Side-chain changes in a minibinder against a putative restriction endonuclease domain

The target is a bacterial protein containing a putative restriction endonuclease domain. Its binding site combines largely hydrophobic strands with a neighboring loop and a few helical residues. The binder is a 63-residue minibinder with three helices.

Target sequence: MKWQEVIEHPSLQDLPFKIELNEYGKIEMSPASNRHGRLCNKISLIFVESGKEGEIYLRCSIDTRKGVKVADVAWSYPTFFAEYGEMTPLPVAPEICVEILSPSDSEREMAEKIDIYLAKGAQEVWLCDDDGNLRFYAPQGRIESSCIFPNFPRNILKN

Starting binder sequence: SNLTIDEYQELFLEHHRAVYGTDDGEMARIALKLFEDAKKDPLMAELFPQIAESLIEILRKAQ

Modelled complex:
Amino acid sequence: MKWQEVIEHPSLQDLPFKIELNEYGKIEMSPASNRHGRLCNKISLIFVESGKEGEIYLRCSIDTRKGVKVADVAWSYPTFFAEYGEMTPLPVAPEICVEILSPSDSEREMAEKIDIYLAKGAQEVWLCDDDGNLRFYAPQGRIESSCIFPNFPRNILKN
Amino acid sequence: SNLTIDEYQELFLEHHRAVYGTDDGEMARIALKLFEDAKKDPLMAELFPQIAESLIEILRKAQ
């Protein structure tokens, strides 16, 4: 199926699930708890408080080789936004893609998400665990802090 | 598909009971509404096996 059909269907709106398409065009749902939403909100607030010019995206859909994937939070430079705007799904990943992980996510699932977004053009992929701890990844591998936001806290709940 | 909407609903409830011990709760209410919509809407009926399988997988991972 096509992404436009998913986002327009009234029965699929406002659900407490993140909806994606796999590489076969099939719907995949994952839970989106209030805690996931609070963590997304906290990350977005830190992006805003940084004062760095750019755009913040919530539940950002991206067309990838593995289907349409939805980053929980994303951030882009103004030049990215000038080129791609609000295309849905985006044909290229924003410079930062953030995933909020559940405790049930495997190491394999995490590695696949990182590879998918980096392959689609993200400069960094951030993983946020349930305790608010961030891990940062670039094409060369795991990095200790963001090169784009070097002062972004490693734990978003302890400041 | 191989299962009817009602058969998927019963399969979902079986897994939901295994996780939560009841047929009630927020996830059950949301899932049952999606099942009901599939009975009324041809696009939802077409998507329904994928939706049901995703919800069941969420429950399997919660065990």

Binder helix 2 lies along target Ser11, Leu15, Pro16 and Phe17. Helix 3 runs from target His9 across the strand residues Lys26 to Pro31 and reaches Glu109. All structures and binding effects here are model predictions, and experiments might show something different. Each candidate is compared with its parent sequence, the best design up to that point.

1. Binder Ile58 to Tyr is predicted to be neutral. In helix 3, isoleucine touches target Phe17, Met29, Ser30 and Pro31, whereas tyrosine keeps only Pro31. Binder Met27 also gains Pro31, while Ser54 loses its packing against Met29. The larger ring appears to redistribute contacts without net benefit, and the parent sequence stays.

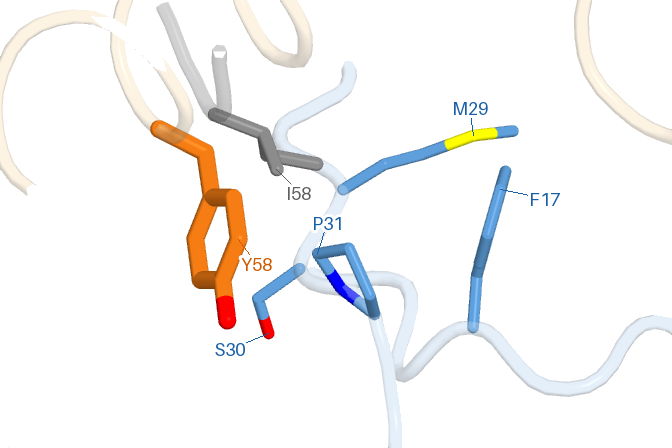
Binder Ile58 to Tyr, with the old side chain in gray, the new one in orange, and target Phe17, Met29, Ser30 and Pro31 in blue. These views use one predicted model apiece and draw its polar contacts as dashes; the text counts only contacts that most of the models share.

2. Binder Asp37 to Ala, Asp41 to Pro, Ser54 to Met and Lys61 to Phe are together disfavored by the calculation. The original residues hydrogen-bond to target Ser11, His9 and the strand backbone, and form a salt bridge with Glu109. The candidate cannot be placed reliably. Removing so much polar chemistry may be responsible, but no single mutation can be blamed.

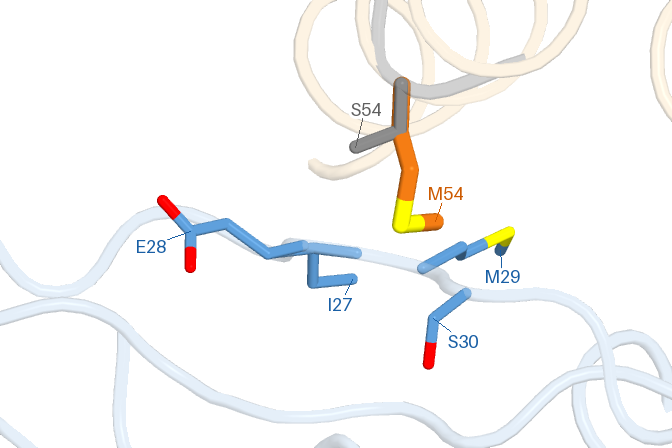
Binder Ser54 to Met, with the candidate laid onto the parent's pose, near target Ile27, Glu28, Met29 and Ser30.

3. Binder Asp37 to Asn is predicted to be neutral. The helix 2 aspartate lies against target Ser11 and hydrogen-bonds to it, while asparagine only grazes it. An uncharged polar group of similar size seems an adequate substitute even without that bond. The parent sequence keeps aspartate.

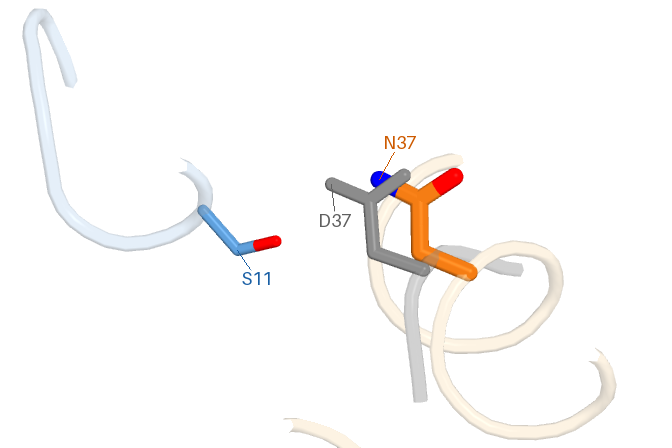
Binder Asp37 to Asn beside target Ser11.

4. Binder Leu43 to Thr with Gln50 to Phe is neither favored nor disfavored by the calculation. Both lie in helix 3. Threonine exchanges packing against target His9 for a hydrogen bond, while phenylalanine stays against Lys26 but lacks glutamine's bond to the Ile27 backbone. These effects may offset each other or may both be small. Neither mutation is retained.

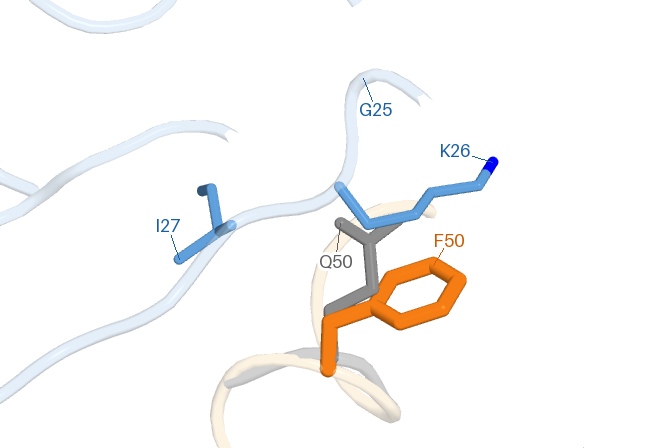
Binder Gln50 to Phe with target Gly25, Lys26 and Ile27.

5. Binder Leu34 to Gln with Gln50 to Ile is predicted to be deleterious. In the parent, Leu34 of helix 2 rests against target Ser11 and Leu15, and Gln50 meets Lys26 and the Ile27 backbone. No dependable binding arrangement emerges for the candidate. A polar amide may suit target Leu15 poorly, although the two mutations are not separated.

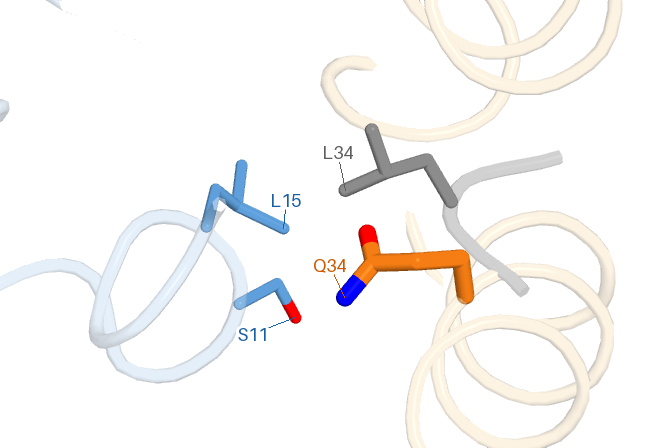
Binder Leu34 to Gln near target Ser11 and Leu15.

6. Binder Met27 to Tyr with Asp41 to Asn is predicted to be neutral. Position 27, in helix 2, trades target Phe17 for Pro31, and loop position 41 moves its hydrogen bond from His9 to Ser11. Binder Asp37 loses its bond to Ser11, and Leu43 and Met44 leave His9. In exchange, binder Leu34 reaches Phe17, and Leu47 reaches His9 and Leu12. The rearranged design is not carried forward.

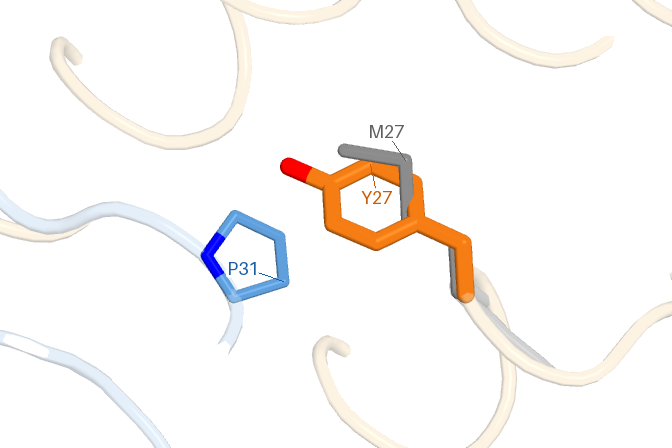
Binder Met27 to Tyr beside target Pro31, with the old binder laid onto the new pose.

7. Binder Leu47 to Phe with Gln50 to Asp is favored by the calculation. In helix 3, phenylalanine preserves leucine's contacts with target Met1 and Ile27 and adds Leu12. Aspartate remains against Lys26 but gives up the bond to the Ile27 backbone. Fuller coverage of a hydrophobic patch by the ring is a plausible explanation, though neither mutation is tested alone. Both enter the parent sequence.

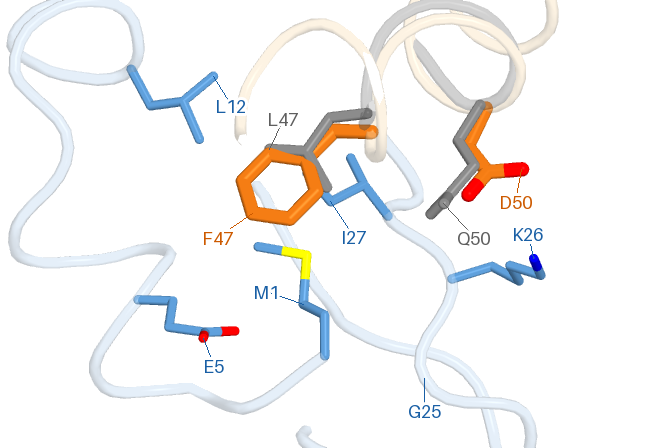
Binder Leu47 to Phe and Gln50 to Asp among target Met1, Glu5, Leu12, Gly25, Lys26 and Ile27.

8. Binder Asp37 to Gly is predicted to be deleterious. The hydrogen bond and packing against target Ser11 disappear, and glycine makes no lasting contact. Since asparagine is tolerated with very little contact, the lost bond is an incomplete explanation. Glycine's flexibility may also destabilize helix 2.

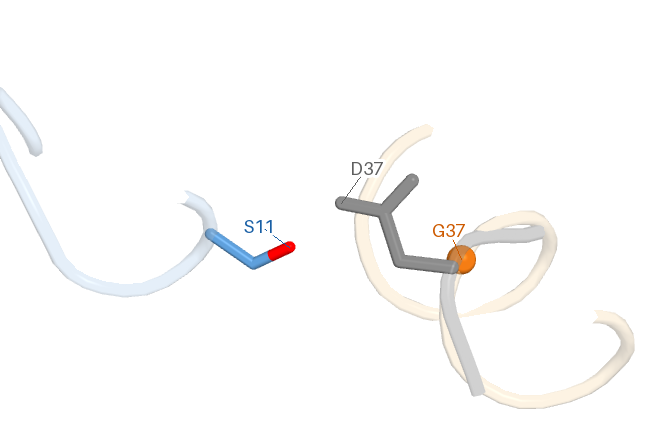
Binder Asp37 to Gly next to target Ser11.

9. Binder Met27 to Phe with Ile58 to Phe is disfavored by the calculation. Phe27 holds target Phe17 and adds Pro31, but Phe58 retains only Pro31 from isoleucine's broad footprint. Binder Ile30 gains Phe17 and Ser54 gains Glu28, while Leu34 loses Ser11 and Phe47 loses Ile27. Tyrosine is tolerated at each position in earlier candidates, so the difficulty may lie in accommodating both rings together.

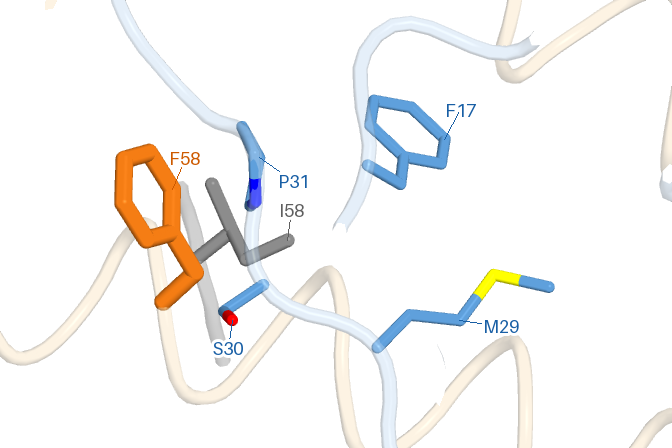
Binder Ile58 to Phe with target Phe17, Met29, Ser30 and Pro31.

10. Binder Asp37 to Leu is predicted to be strongly deleterious. Aspartate bonds to target Ser11, whereas the leucine candidate has no reliably modelled position on the target. Leucine is branched like aspartate and asparagine but is nonpolar, which suggests that a hydrophobic group is poorly suited beside the serine hydroxyl.

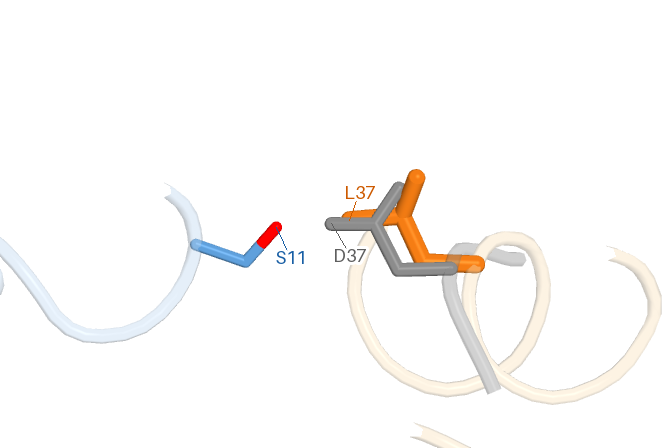
Binder Asp37 to Leu, shown with target Ser11.

11. Binder Ile30 to Val, Leu32 to Lys, Pro42 to Gly and Phe48 to Ile are together predicted to be beneficial. Valine, in helix 2, touches target Pro16 as isoleucine does. Position 32 in helix 2 and positions 42 and 48 in helix 3 have no persistent target contact before or after. Binder Asp50 gains packing against Ile27, and Ser54 against Glu28, so helix 3 may sit differently. The contributions cannot be separated, and all four mutations join the parent sequence.

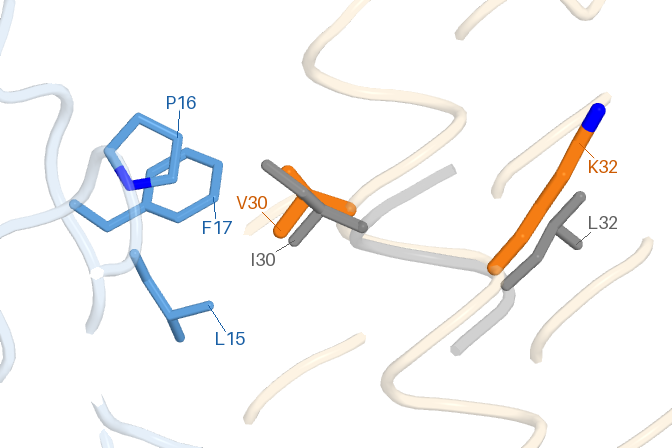
Binder Ile30 to Val and Leu32 to Lys, with target Leu15, Pro16 and Phe17.

12. Binder Leu34 to Ser, Leu43 to Pro, Phe47 to Leu and Lys61 to Arg are strongly disfavored by the calculation. In the parent, the first three cover target Met1, His9, Ser11, Leu12, Leu15 and Ile27, and Lys61 pairs with Glu109. The new complex is too uncertain for contacts to be assigned. Reduced hydrophobic bulk and a proline in helix 3 are both possible causes.

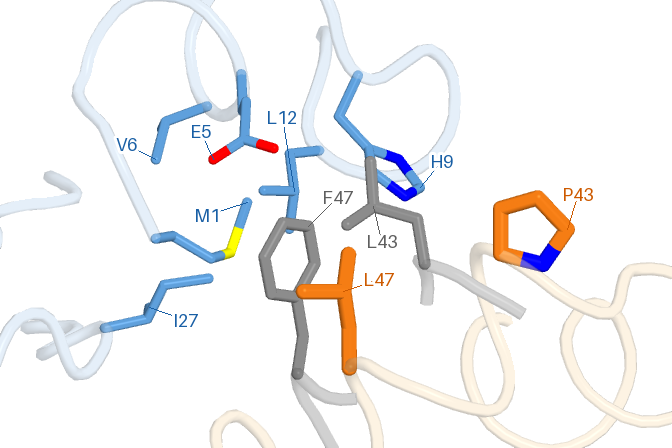
Binder Phe47 to Leu and Leu43 to Pro among target Met1, Glu5, Val6, His9, Leu12 and Ile27.

13. Binder Phe47 to Leu, Asp50 to Gln, Ser54 to Asn and Leu55 to Phe are jointly predicted to be deleterious. Leu47 loses target Leu12, and Gln50 recovers the bond to the Ile27 backbone. Asn54 keeps the bond to the Met29 backbone but leaves Glu28, while Phe55 adds Met29 to its Phe17 contact. Elsewhere, binder Val30 gains Phe17, Ile51 loses Ile27, and Ile58 loses Phe17 and Ser30. Reversing the favored pair from candidate 7 probably contributes, and the larger residues at 54 and 55 may displace their neighbors.

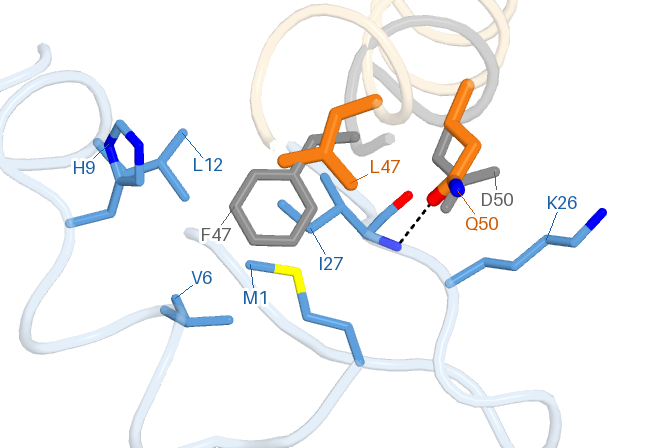
Binder Phe47 to Leu and Asp50 to Gln with target Met1, Val6, His9, Leu12, Lys26 and Ile27.

14. Binder Tyr8 to Leu is favored by the calculation. Neither side chain at this helix 1 position engages the target consistently. Binder Asp50 loses its packing against target Ile27, and Ser54 its packing against Met29, so the contacts do not explain the gain. An effect on the binder's own fold is possible. Leu8 becomes part of the parent sequence.

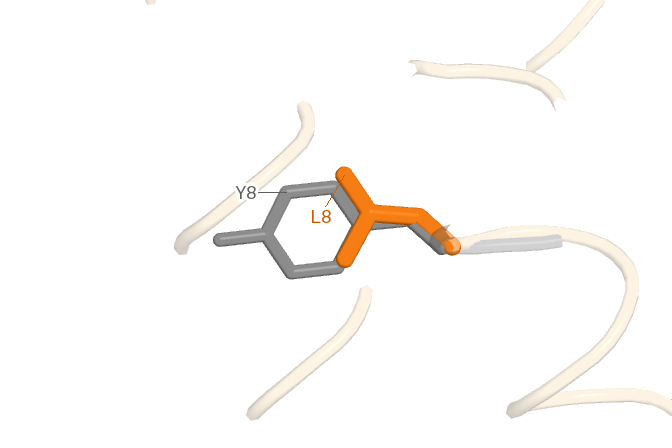
Binder Tyr8 to Leu, with no target residue near enough to be drawn.

15. Binder Glu26 to Thr, Leu43 to Arg, Phe47 to Gly and Ser54 to Pro are predicted to be strongly deleterious in combination. In the current parent, Glu26 touches target Pro16, Leu43 touches His9, Phe47 covers Val6, Leu12 and Ile27, and Ser54 bonds to the Met29 backbone. The calculation finds no trustworthy placement for the candidate. Losing the ring and putting both glycine and proline into helix 3 could damage packing and helix stability alike.

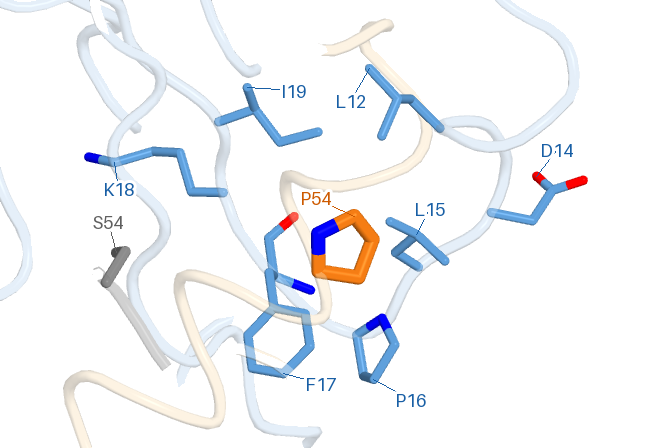
Binder Ser54 to Pro, with the candidate laid onto the parent's pose and target residues including Leu12, Leu15, Pro16 and Phe17.

16. Binder Asp37 to Gln is disfavored by the calculation. Glutamine still lies against target Ser11 but makes no hydrogen bond to it. Asparagine carries the same amide on a shorter side chain and is tolerated in an earlier parent, so length appears to matter here as well as polarity.

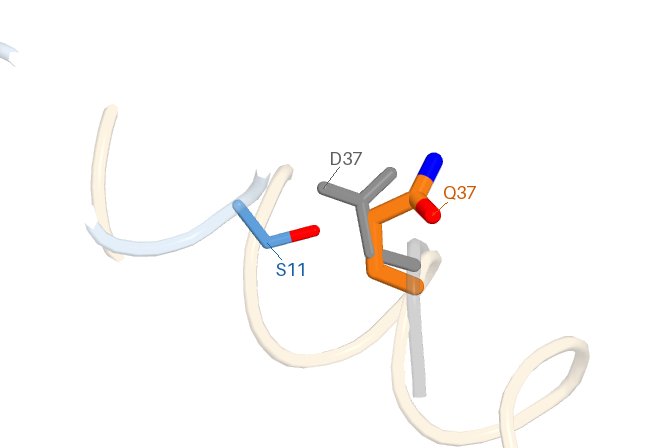
Binder Asp37 to Gln alongside target Ser11.

17. Binder Ile51 to Met is predicted to be deleterious. In the middle of helix 3, methionine retains target Ile27 and Met29 and adds Leu12, while binder Ser54 and Leu55 gain packing against Met29. These added contacts do not account for the result. The flexible methionine may cost more to fix in place than the compact, branched isoleucine.

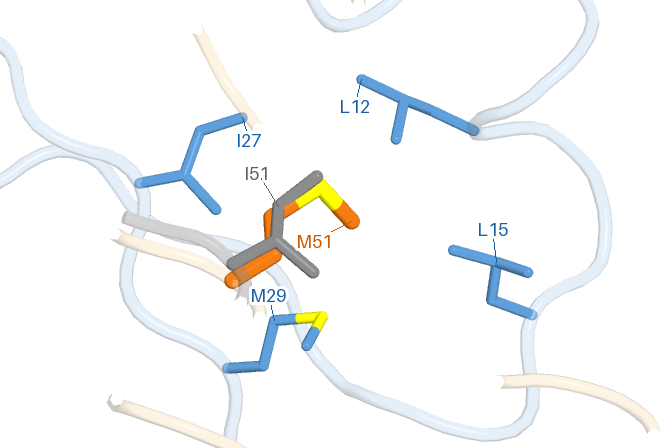
Binder Ile51 to Met among target Leu12, Leu15, Ile27 and Met29.

18. Binder Ser54 to Glu is strongly disfavored by the calculation. Glutamate keeps the contact with target Glu28 and the bond to the Met29 backbone, and adds packing against Ile27 and Met29. Binder Glu53 also forms a salt bridge with Lys26. However, binder Phe47 loses Leu12 and Ile27, and Ile51 loses Met29. A long, charged side chain may push the helix off its hydrophobic partners and may be repelled by target Glu28.

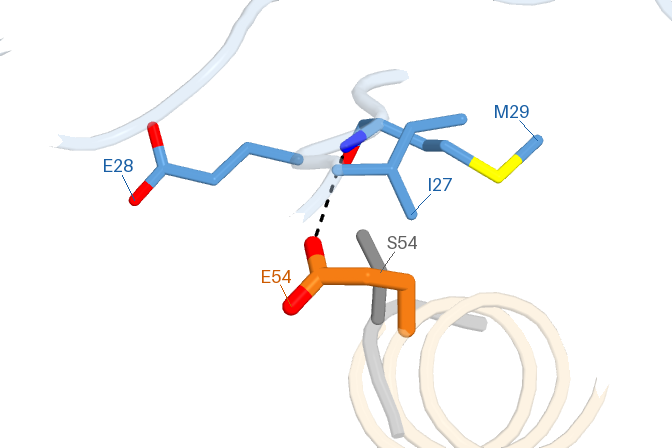
Binder Ser54 to Glu with target Ile27, Glu28 and Met29.

The best design overall is candidate 14, which carries Tyr8 to Leu, Ile30 to Val, Leu32 to Lys, Pro42 to Gly, Leu47 to Phe, Phe48 to Ile and Gln50 to Asp. The calculation strongly favors it over the starting binder and models its interface with confidence.

Final binder sequence: SNLTIDELQELFLEHHRAVYGTDDGEMARVAKKLFEDAKKDGLMAEFIPDIAESLIEILRKAQ

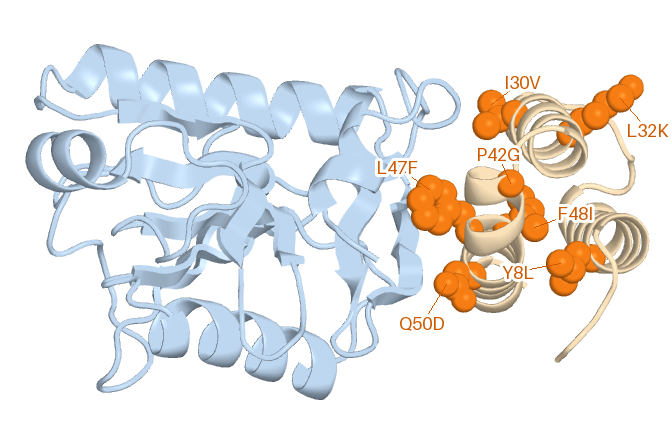
The whole final complex, with the target in pale blue, the binder in pale orange and the side chains that differ from the start as orange spheres.

Against this target, the predictions favor a hydrophobic face bordered by polar contacts. On binder helix 3, Phe47, favored together with Asp50, covers target Val6, Leu12 and Ile27. The aliphatic Ile51, Leu55 and Ile58 continue this surface over target Ile27, Met29, Phe17 and Pro31. Binder Met27, Val30, Leu34, Leu43 and Met44 supply nonpolar packing along the target stretch from His9 to Phe17. At the edges, binder Asp41 bonds to target His9, and Lys61 pairs with Glu109.

The predictions also favor a short polar residue, aspartate or asparagine, at binder position 37 beside target Ser11, and a small serine at position 54 against the strand backbone. They disfavor glycine, leucine or glutamine at 37, methionine at 51 and glutamate at 54. On the less direct evidence of combined mutations, they also disfavor paired phenylalanines at 27 and 58, polar residues at 34, and new prolines in helix 3. Added contacts do not ensure better predicted binding, and a residue away from the interface, such as binder Leu8, can improve it.